Stepwise substitutions in a minibinder against a bacterial PLAT domain-containing protein

The target was a bacterial PLAT domain-containing protein, possibly a single domain of it.

Target sequence: MAIPSGSGTEVLKVALTAGVTNAESVILTGVANHIYTILSVTLCETSGNAETFDMYVDDDAGGTDYEVLSDSALGANETFVYNDRLVLSGTDALCVQLASAGDVDVVVSYIDQDWT

Starting minibinder: SMELTLKGGAAKADLAQVLGQAIAYKRAIEKGVDGFMEEHRRRYEEAKRQALELARQNYSPEEVERVEAMA

In silico complex, binder last:
Amino acid sequence: MAIPSGSGTEVLKVALTAGVTNAESVILTGVANHIYTILSVTLCETSGNAETFDMYVDDDAGGTDYEVLSDSALGANETFVYNDRLVLSGTDALCVQLASAGDVDVVVSYIDQDWT
Amino acid sequence: SMELTLKGGAAKADLAQVLGQAIAYKRAIEKGVDGFMEEHRRRYEEAKRQALELARQNYSPEEVERVEAMA
């Protein structure tokens, strides 16, 4: 069992990504020896057209994607809020992708714990 | 990105959640997203109110000022 070496400082952070479309978008990538606890993910449709989106975690070890929300609806100009907690460890990444071309803004609030 | 170093942990998760929502709704309002403007403004005002209430109850005036600036 490893004893954490960090001071335990926790930083509240907000990541902002504009213009998510049907290309894979990496919203937030974890950092080795840090724990990211995601408290809120907000998706806002800004093109005026309803969208279908996936939100998933891309595993740092094998490039395997683990769906958190699959084929989820987002109405035209609507904001969807995901408030369940997600944890990113290592270099896992939170990703979003639309099923078709569109324009979605994503805001993620999280706590960064440094265990380095 | 935006960041805030806070001392104490009890309210930090709750604050992160509502502050993130306030920022998101503010961005939606600034972008002029039609069809939901009134709803986005209502959600923004409520999320901002909750964030400031949590901040004032748990953090220093300097930290509260930074939360207010971010929201």
């Amino acid at each position: 069992m490893a004893i954490p070496s960090g001071s335990g400082t926790e930083v509240l952070k907000v990541a902002l990504t504009a213009g998510v479309t049907n290309a894979e978008s990496v919203i937030l990538t974890g950092v080795a020896n840090h724990i990211y606890t995601i408290l809120s993910v907000t998706l806002c449709e800004t093109s005026g057209n309803a969208e279908t989106f996936d939100m998933y975690v891309d595993d740092d070890a094998g490039g395997t994607d683990y769906e958190v929300l699959s084929d989820s609806a987002l109405g035209a100009n609507e904001t969807f809020v995901y408030n369940d907690r997600l944890v990113l460890s290592g270099t896992d990444a939170l990703c979003v992708q639309l099923a078709s071309a569109g324009d979605v803004d994503v805001v993620v609030s999280y706590i960064d714990q440094d265990w380095t | 990105s935006m960041e805030l170093t806070l001392k104490g942990g009890a309210a930090k998760a709750d604050l992160a959640q509502v502050l993130g929502q306030a920022i998101a709704y503010k961005r939606a309002i600034e972008k002029g997203v039609d069809g939901f403007m009134e709803e986005h403004r209502r959600r923004y005002e409520e999320a901002k109110r909750q964030a400031l209430e949590l901040a004032r109850q748990n953090y220093s005036p300097e930290e509260v000022e930074r939360v207010e600036a971010m929201a």

All structures and binding effects described here were computed, and none was measured.

Step 1, S1R+E3D, lowered predicted affinity relative to the starting design, the first parent. Binder Ser1 had only grazed the target, but Glu3, on the binder's strand, had lain against target Val11 and formed a salt bridge with Lys13. The shorter aspartate may have reached that lysine less well, although the variant could not be placed reliably.

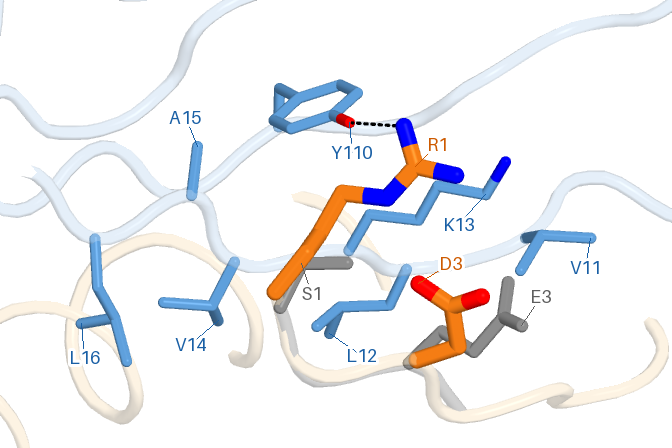
S1R+E3D near target Val11, Lys13 and Val14, with old side chains gray, new ones orange and target residues blue. In every panel, a dashed line is a polar contact in that particular model; some don't hold up in repeat predictions, and the text doesn't count them.

Step 2, A13M+A28I+D34L, was predicted to be strongly deleterious. On the binder's first helix, Ala13 had rested on target Leu39 and Ala28 had brushed Cys44, while loop residue Asp34 had skimmed target Asn77. No dependable pose emerged, so crowding by the larger side chains was only a possibility.

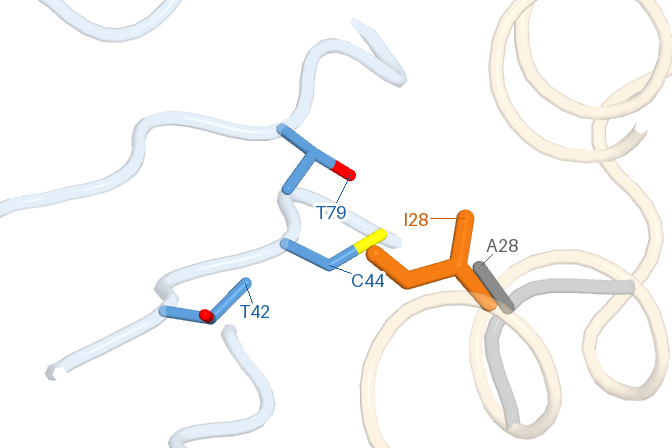
A28I overlaid on the parent's pose, with target Thr42, Cys44 and Thr79.

With A16Q+K31A+F36K in step 3, predicted affinity fell sharply. Binder Ala16 had nestled among target Leu12, Leu39 and Ile111, Lys31 had paired with target Asp103 and Asp105, and Phe36 had covered target Asn77 and Glu78. The new contacts were uncertain, but a polar amide in a hydrophobic patch and the loss of salt bridges were both plausible costs.

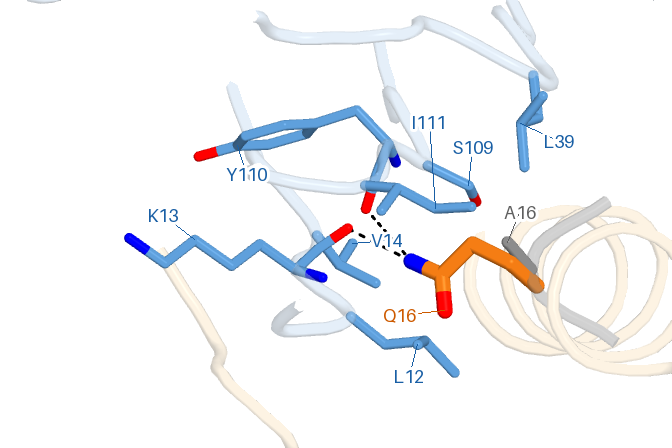
A16Q among target Leu12, Leu39, Ser109 and Ile111.

In step 4, M2V+L15W+I23F underperformed badly in silico. Binder Met2, Leu15 and Ile23 had met target Leu16, Leu12 and Val14, respectively, along one hydrophobic strand face. Aromatic rings may have been too bulky there, though no trustworthy pose was available to show it.

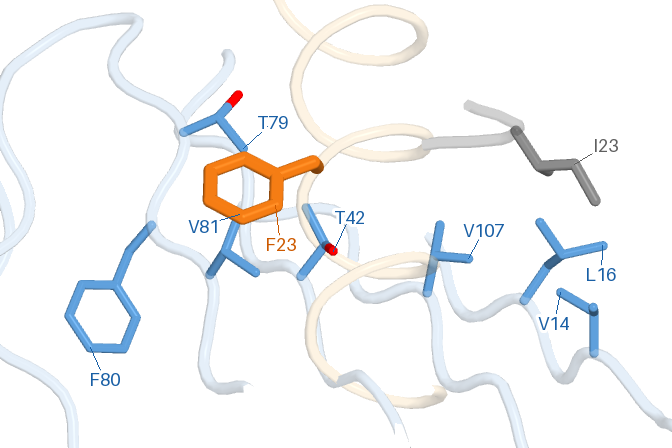
I23F overlaid on the parent's pose, with target Val14, Leu16 and Val107.

The step 5 variant, L15V+G20S, was predicted to bind far more weakly and had no well-defined placement. Binder Leu15 had leaned on target Leu12, and Gly20 had lightly touched target Val107 and Ser109. Valine suits helices less well than leucine, and serine may have intruded where the helix passed close to the sheet.

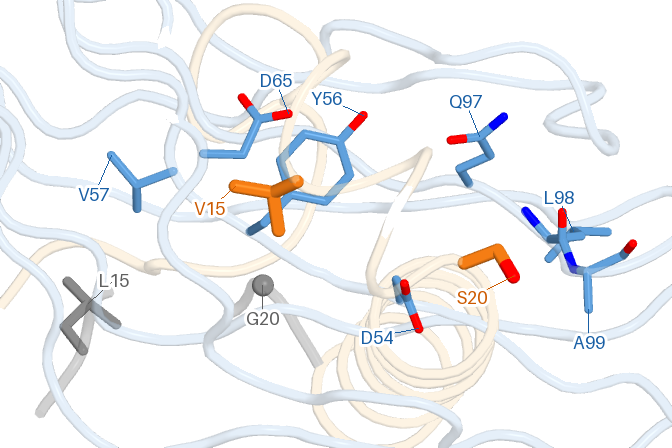
L15V+G20S overlaid on the parent's pose, with target Tyr56, Val57 and Leu98 among the residues drawn.

Step 6 introduced L4K+Q17M+R43F, and predicted affinity fell steeply. Binder Leu4 had paired backbones with target Leu12, Gln17 had hydrogen-bonded to the backbone of target Leu39 and Asn83, and Arg43 had hardly reached target Thr79. The new geometry was unresolved, but methionine cannot reproduce an amide's hydrogen bonds, which may have contributed.

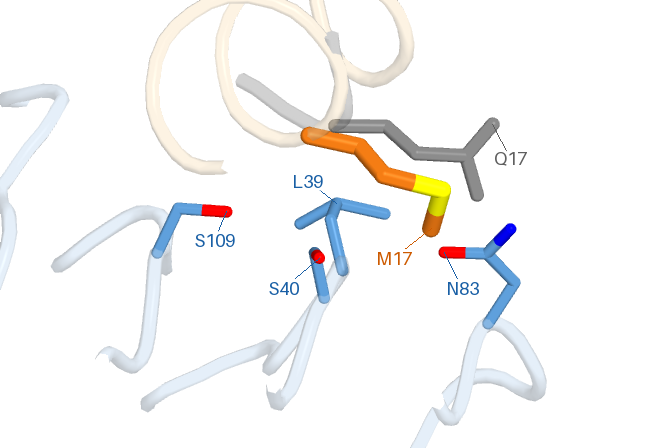
Q17M overlaid on the parent's pose, with target Leu39, Ser40 and Asn83.

E3D+G20L, in step 7, was predicted to be highly deleterious. It shortened the binder's partner for target Lys13 and put a large side chain where glycine had faced target Val107 and Ser109. As with serine, lack of room at position 20 was a reasonable inference, without a reliable structure to support it.

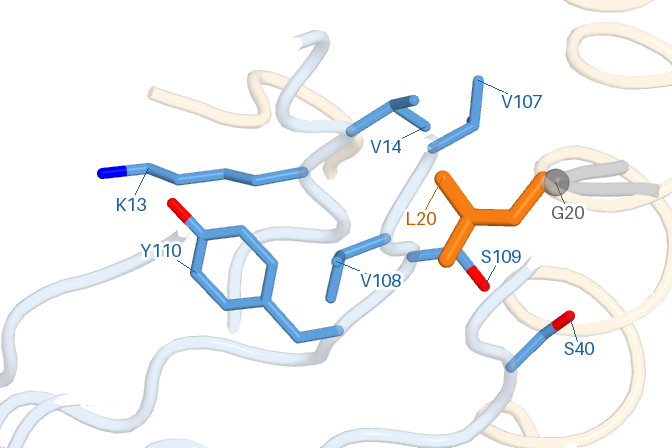
G20L overlaid on the parent's pose, with target Val14, Val107 and Ser109.

Step 8, E3F+D34I, greatly underperformed the parent in silico. Phenylalanine removed the charge that binder Glu3 had offered target Lys13, and isoleucine made the binder loop more hydrophobic beside the polar target Asn77. Either could have mattered, and the variant's position remained uncertain.

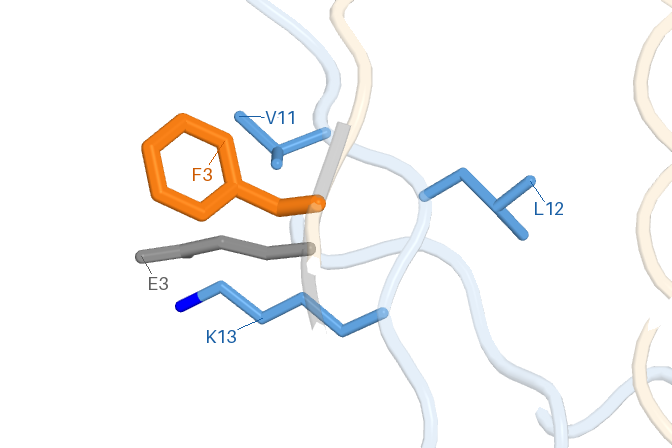
E3F beside target Val11, Leu12 and Lys13.

After L15Y+Y25F in step 9, predicted binding was much weaker, with no settled pose. Binder Leu15 had contacted target Leu12, and Tyr25, which here lost its hydroxyl, had contacted target Thr79. Both larger and smaller replacements for Leu15 had now fared poorly, suggesting a shape preference, although none was tested alone.

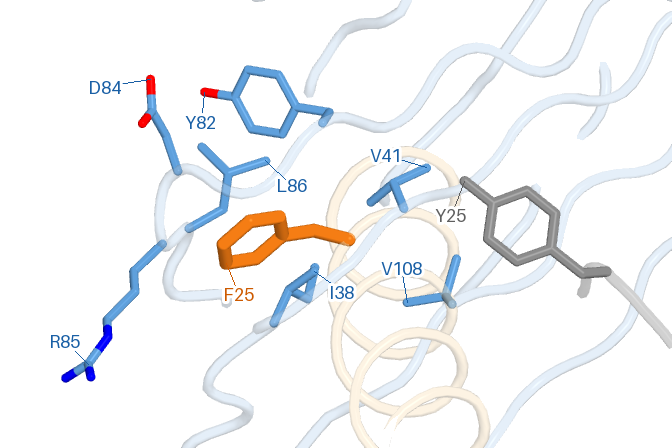
Y25F overlaid on the parent's pose, with target Tyr82, Asp84 and Arg85 among the residues drawn.

Step 10 introduced K12Q+D14E+D34S, and predicted affinity rose sharply. Binder Gln12 kept the lysine's hydrogen bond to the target Glu10 backbone and its contact with Ile111, but gave up the salt bridge and packing with Glu10. Binder position 14 made no stable target contact before or after, and Ser34 grazed target Asn77 as aspartate had. These contacts did not explain the gain, though glutamate does favor helices more than aspartate. The variant became the parent, carrying all three substitutions forward.

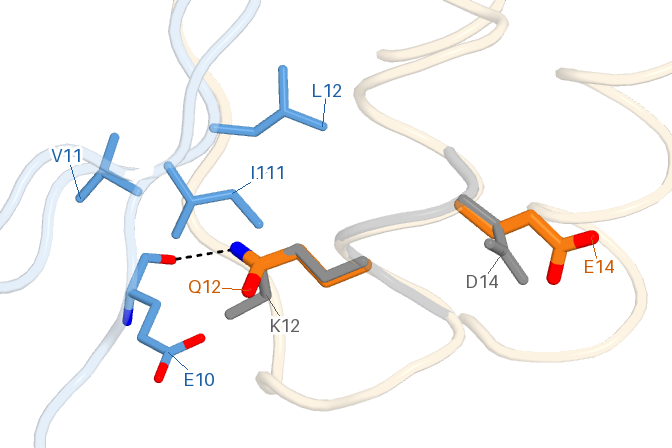
K12Q+D14E with target Glu10, Leu12 and Ile111.

In step 11, Q17K+F36N+H40L was predicted to bind much more weakly than this new parent. It removed the binder amide bonded to target Leu39 and Asn83, the ring lying over target Asn77 and Glu78, and the histidine hydrogen-bonded to target Thr79. With no credible pose, the loss could not be traced to any one of them.

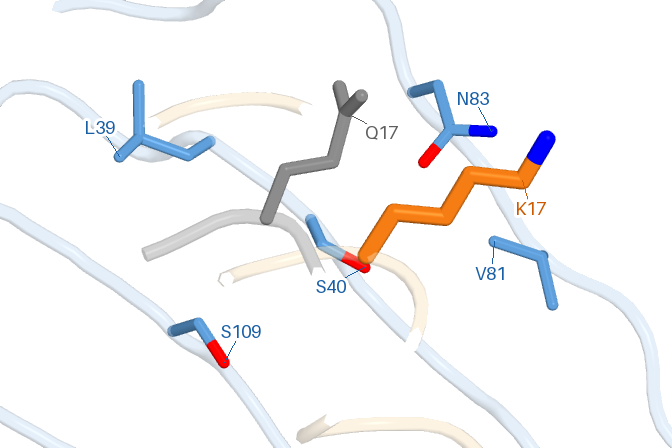
Q17K near target Leu39, Ser40 and Asn83.

Step 12, A24I+V33Q, was predicted to be markedly deleterious. Binder Ala24 had sat against target Thr42 and Val107, and isoleucine also reached Leu43, Cys44, Asp105 and Val106. Binder Gln33 kept valine's contact with target Thr46 but lost Cys44 and Asn77. Elsewhere, binder Gln17 exchanged its bonds to the target backbone for another hydrogen bond to Asn83, and Tyr25 gained one to target Thr79. The added bulk may have shifted the helix, buying local contact at the expense of the wider fit.

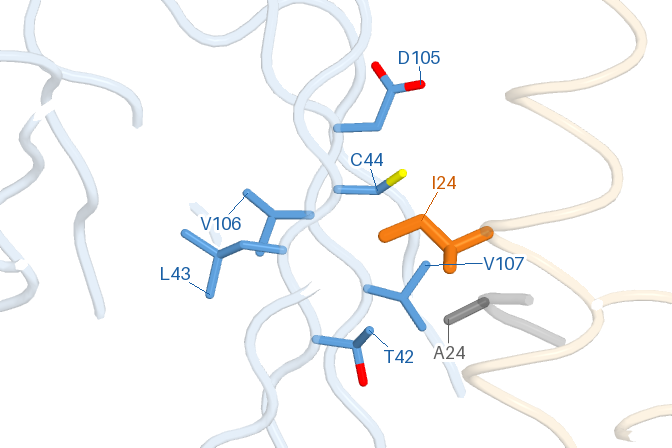
A24I against target Thr42, Cys44, Asp105 and Val107.

With L6F+Y25W+V33E in step 13, predicted affinity fell far below the parent's. Binder Leu6 had brushed target Glu10 and Leu12, Tyr25 had met target Thr79, and Val33 had fitted against target Cys44, Thr46 and Asn77. No reliable arrangement was found, but glutamate, like glutamine before it, may have been too long and polar for valine's place.

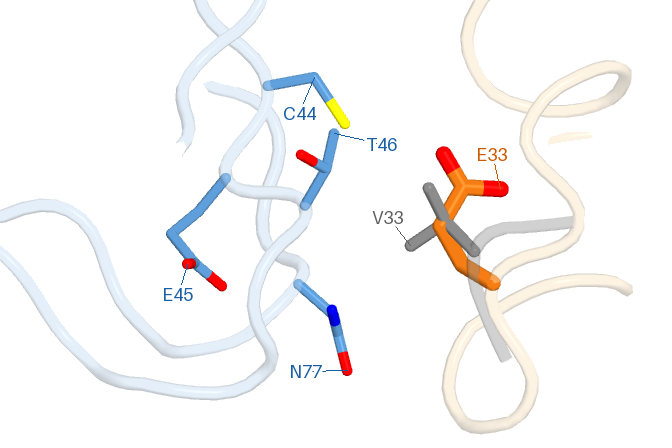
V33E overlaid on the parent's pose, with target Cys44, Thr46 and Asn77.

L6Y+A16Y+G35N, in step 14, underperformed by a wide margin in silico. Binder Tyr6 gained a backbone hydrogen bond with target Glu10 and lay against Leu12 and Ile111, while Asn35 made firmer contact with target Asn77. Binder Tyr16 lay along target Leu12, Lys13 and Val14, abandoning alanine's contacts with Leu39 and Ile111. Despite some new packing elsewhere, binder Met2 lost its backbone pairing with target Val14, and Gln12 and Leu15 parted from target Ile111 and Leu12. The rings may have displaced contacts worth more than those they added.

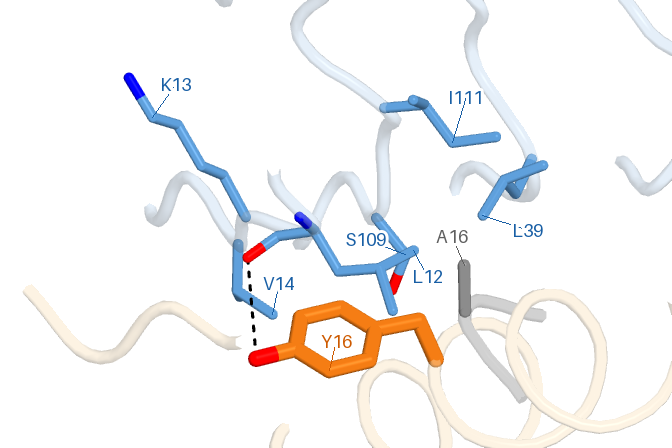
A16Y with target Leu12, Lys13, Val14 and Ser109.

Step 15, Y25L+K31N+N58F, gave much weaker predicted binding and no clear pose. Binder Tyr25 lost the ring that had met target Thr79, and asparagine could not replace the salt bridges from Lys31 to target Asp103 and Asp105. Binder Asn58 had made no lasting target contact. As in step 3, removing the positive charge was one plausible cause.

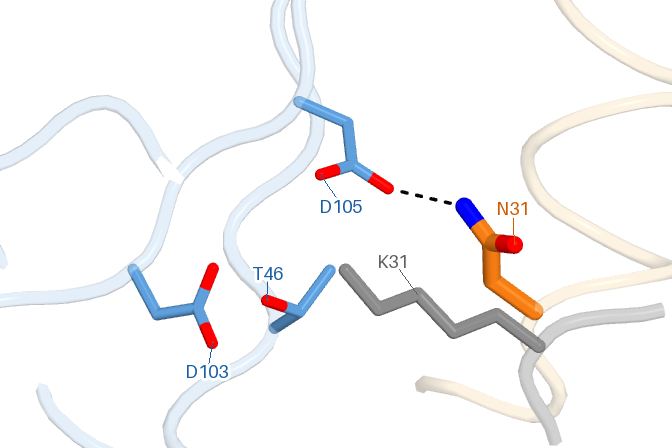
K31N near target Thr46, Asp103 and Asp105.

Step 16, F36R+L54I, was predicted to be beneficial. Binder Arg36 preserved the packing against target Asn77 and Glu78 and added a hydrogen bond to the Ala76 backbone, while binder Arg27 gained contact with target Asp105. Arginine's long, flat-tipped side chain can both pack and donate hydrogen bonds, perhaps suiting this loop better than the lysine or asparagine in earlier combinations. Binder position 54 had no steady target contact, but an indirect effect remained possible. Both substitutions passed into the parent.

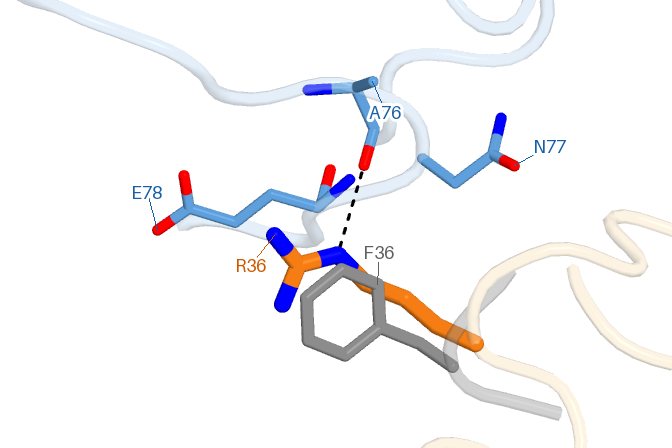
F36R beside target Ala76, Asn77 and Glu78.

With Q12A+Q17A in step 17, predicted affinity fell substantially. Binder Ala12 scarcely reached target Ile111, and Ala17 lost glutamine's bonds to the backbone of target Leu39 and Asn83, though it touched Leu39. Binder Arg27 also left target Asp105. New hydrogen bonds to target Glu10, Ser40 and Asn77 apparently did not compensate, suggesting that at least one glutamine mattered.

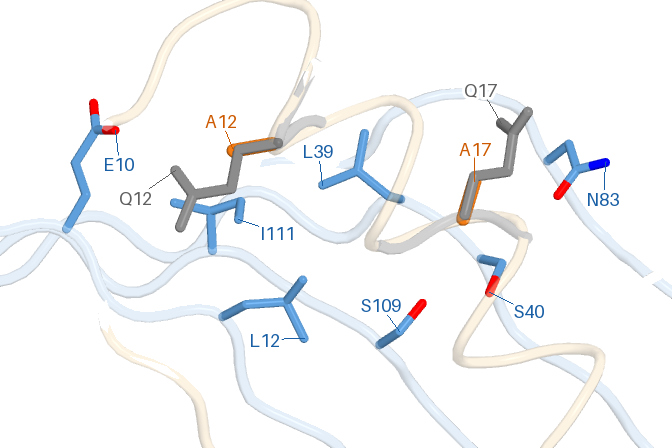
Q12A+Q17A with target Glu10, Leu39, Asn83 and Ile111.

The best design was therefore the step 16 variant, K12Q+D14E+D34S+F36R+L54I relative to the start. It far outperformed the starting design in silico, and its interface was modelled with confidence.

Final sequence: SMELTLKGGAAQAELAQVLGQAIAYKRAIEKGVSGRMEEHRRRYEEAKRQALEIARQNYSPEEVERVEAMA

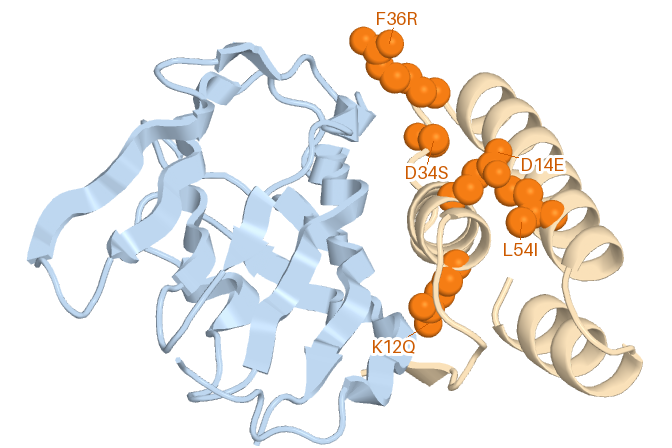
The whole final complex, with the target pale blue, the binder pale orange and side chains that differ from the start as orange spheres.

Because every step combined substitutions, preferences at single positions remained inferences. The predictions favored a short binder strand in which Met2 and Leu4 paired with the target backbone and Glu3 reached target Lys13. On the first helix, they favored aliphatic Leu15 and Ile23 against target Leu12 and Val14, with small residues at binder positions 13, 16, 20 and 24 facing the sheet. Around that core, they favored binder Gln12 against target Ile111, Gln17 bonded to the target backbone, Tyr25 and His40 at target Thr79, and basic Arg27 and Lys31 at target Asp105. In the binder loop, they favored compact Val33 and hydrogen-bonding Arg36, while Glu14, Ser34 and Ile54 accompanied gains without clear interface roles. They disfavored variants that added bulk beneath the helix, put long polar side chains at position 33, or removed the amide at 17 or the charge at 31, even when new contacts appeared in return.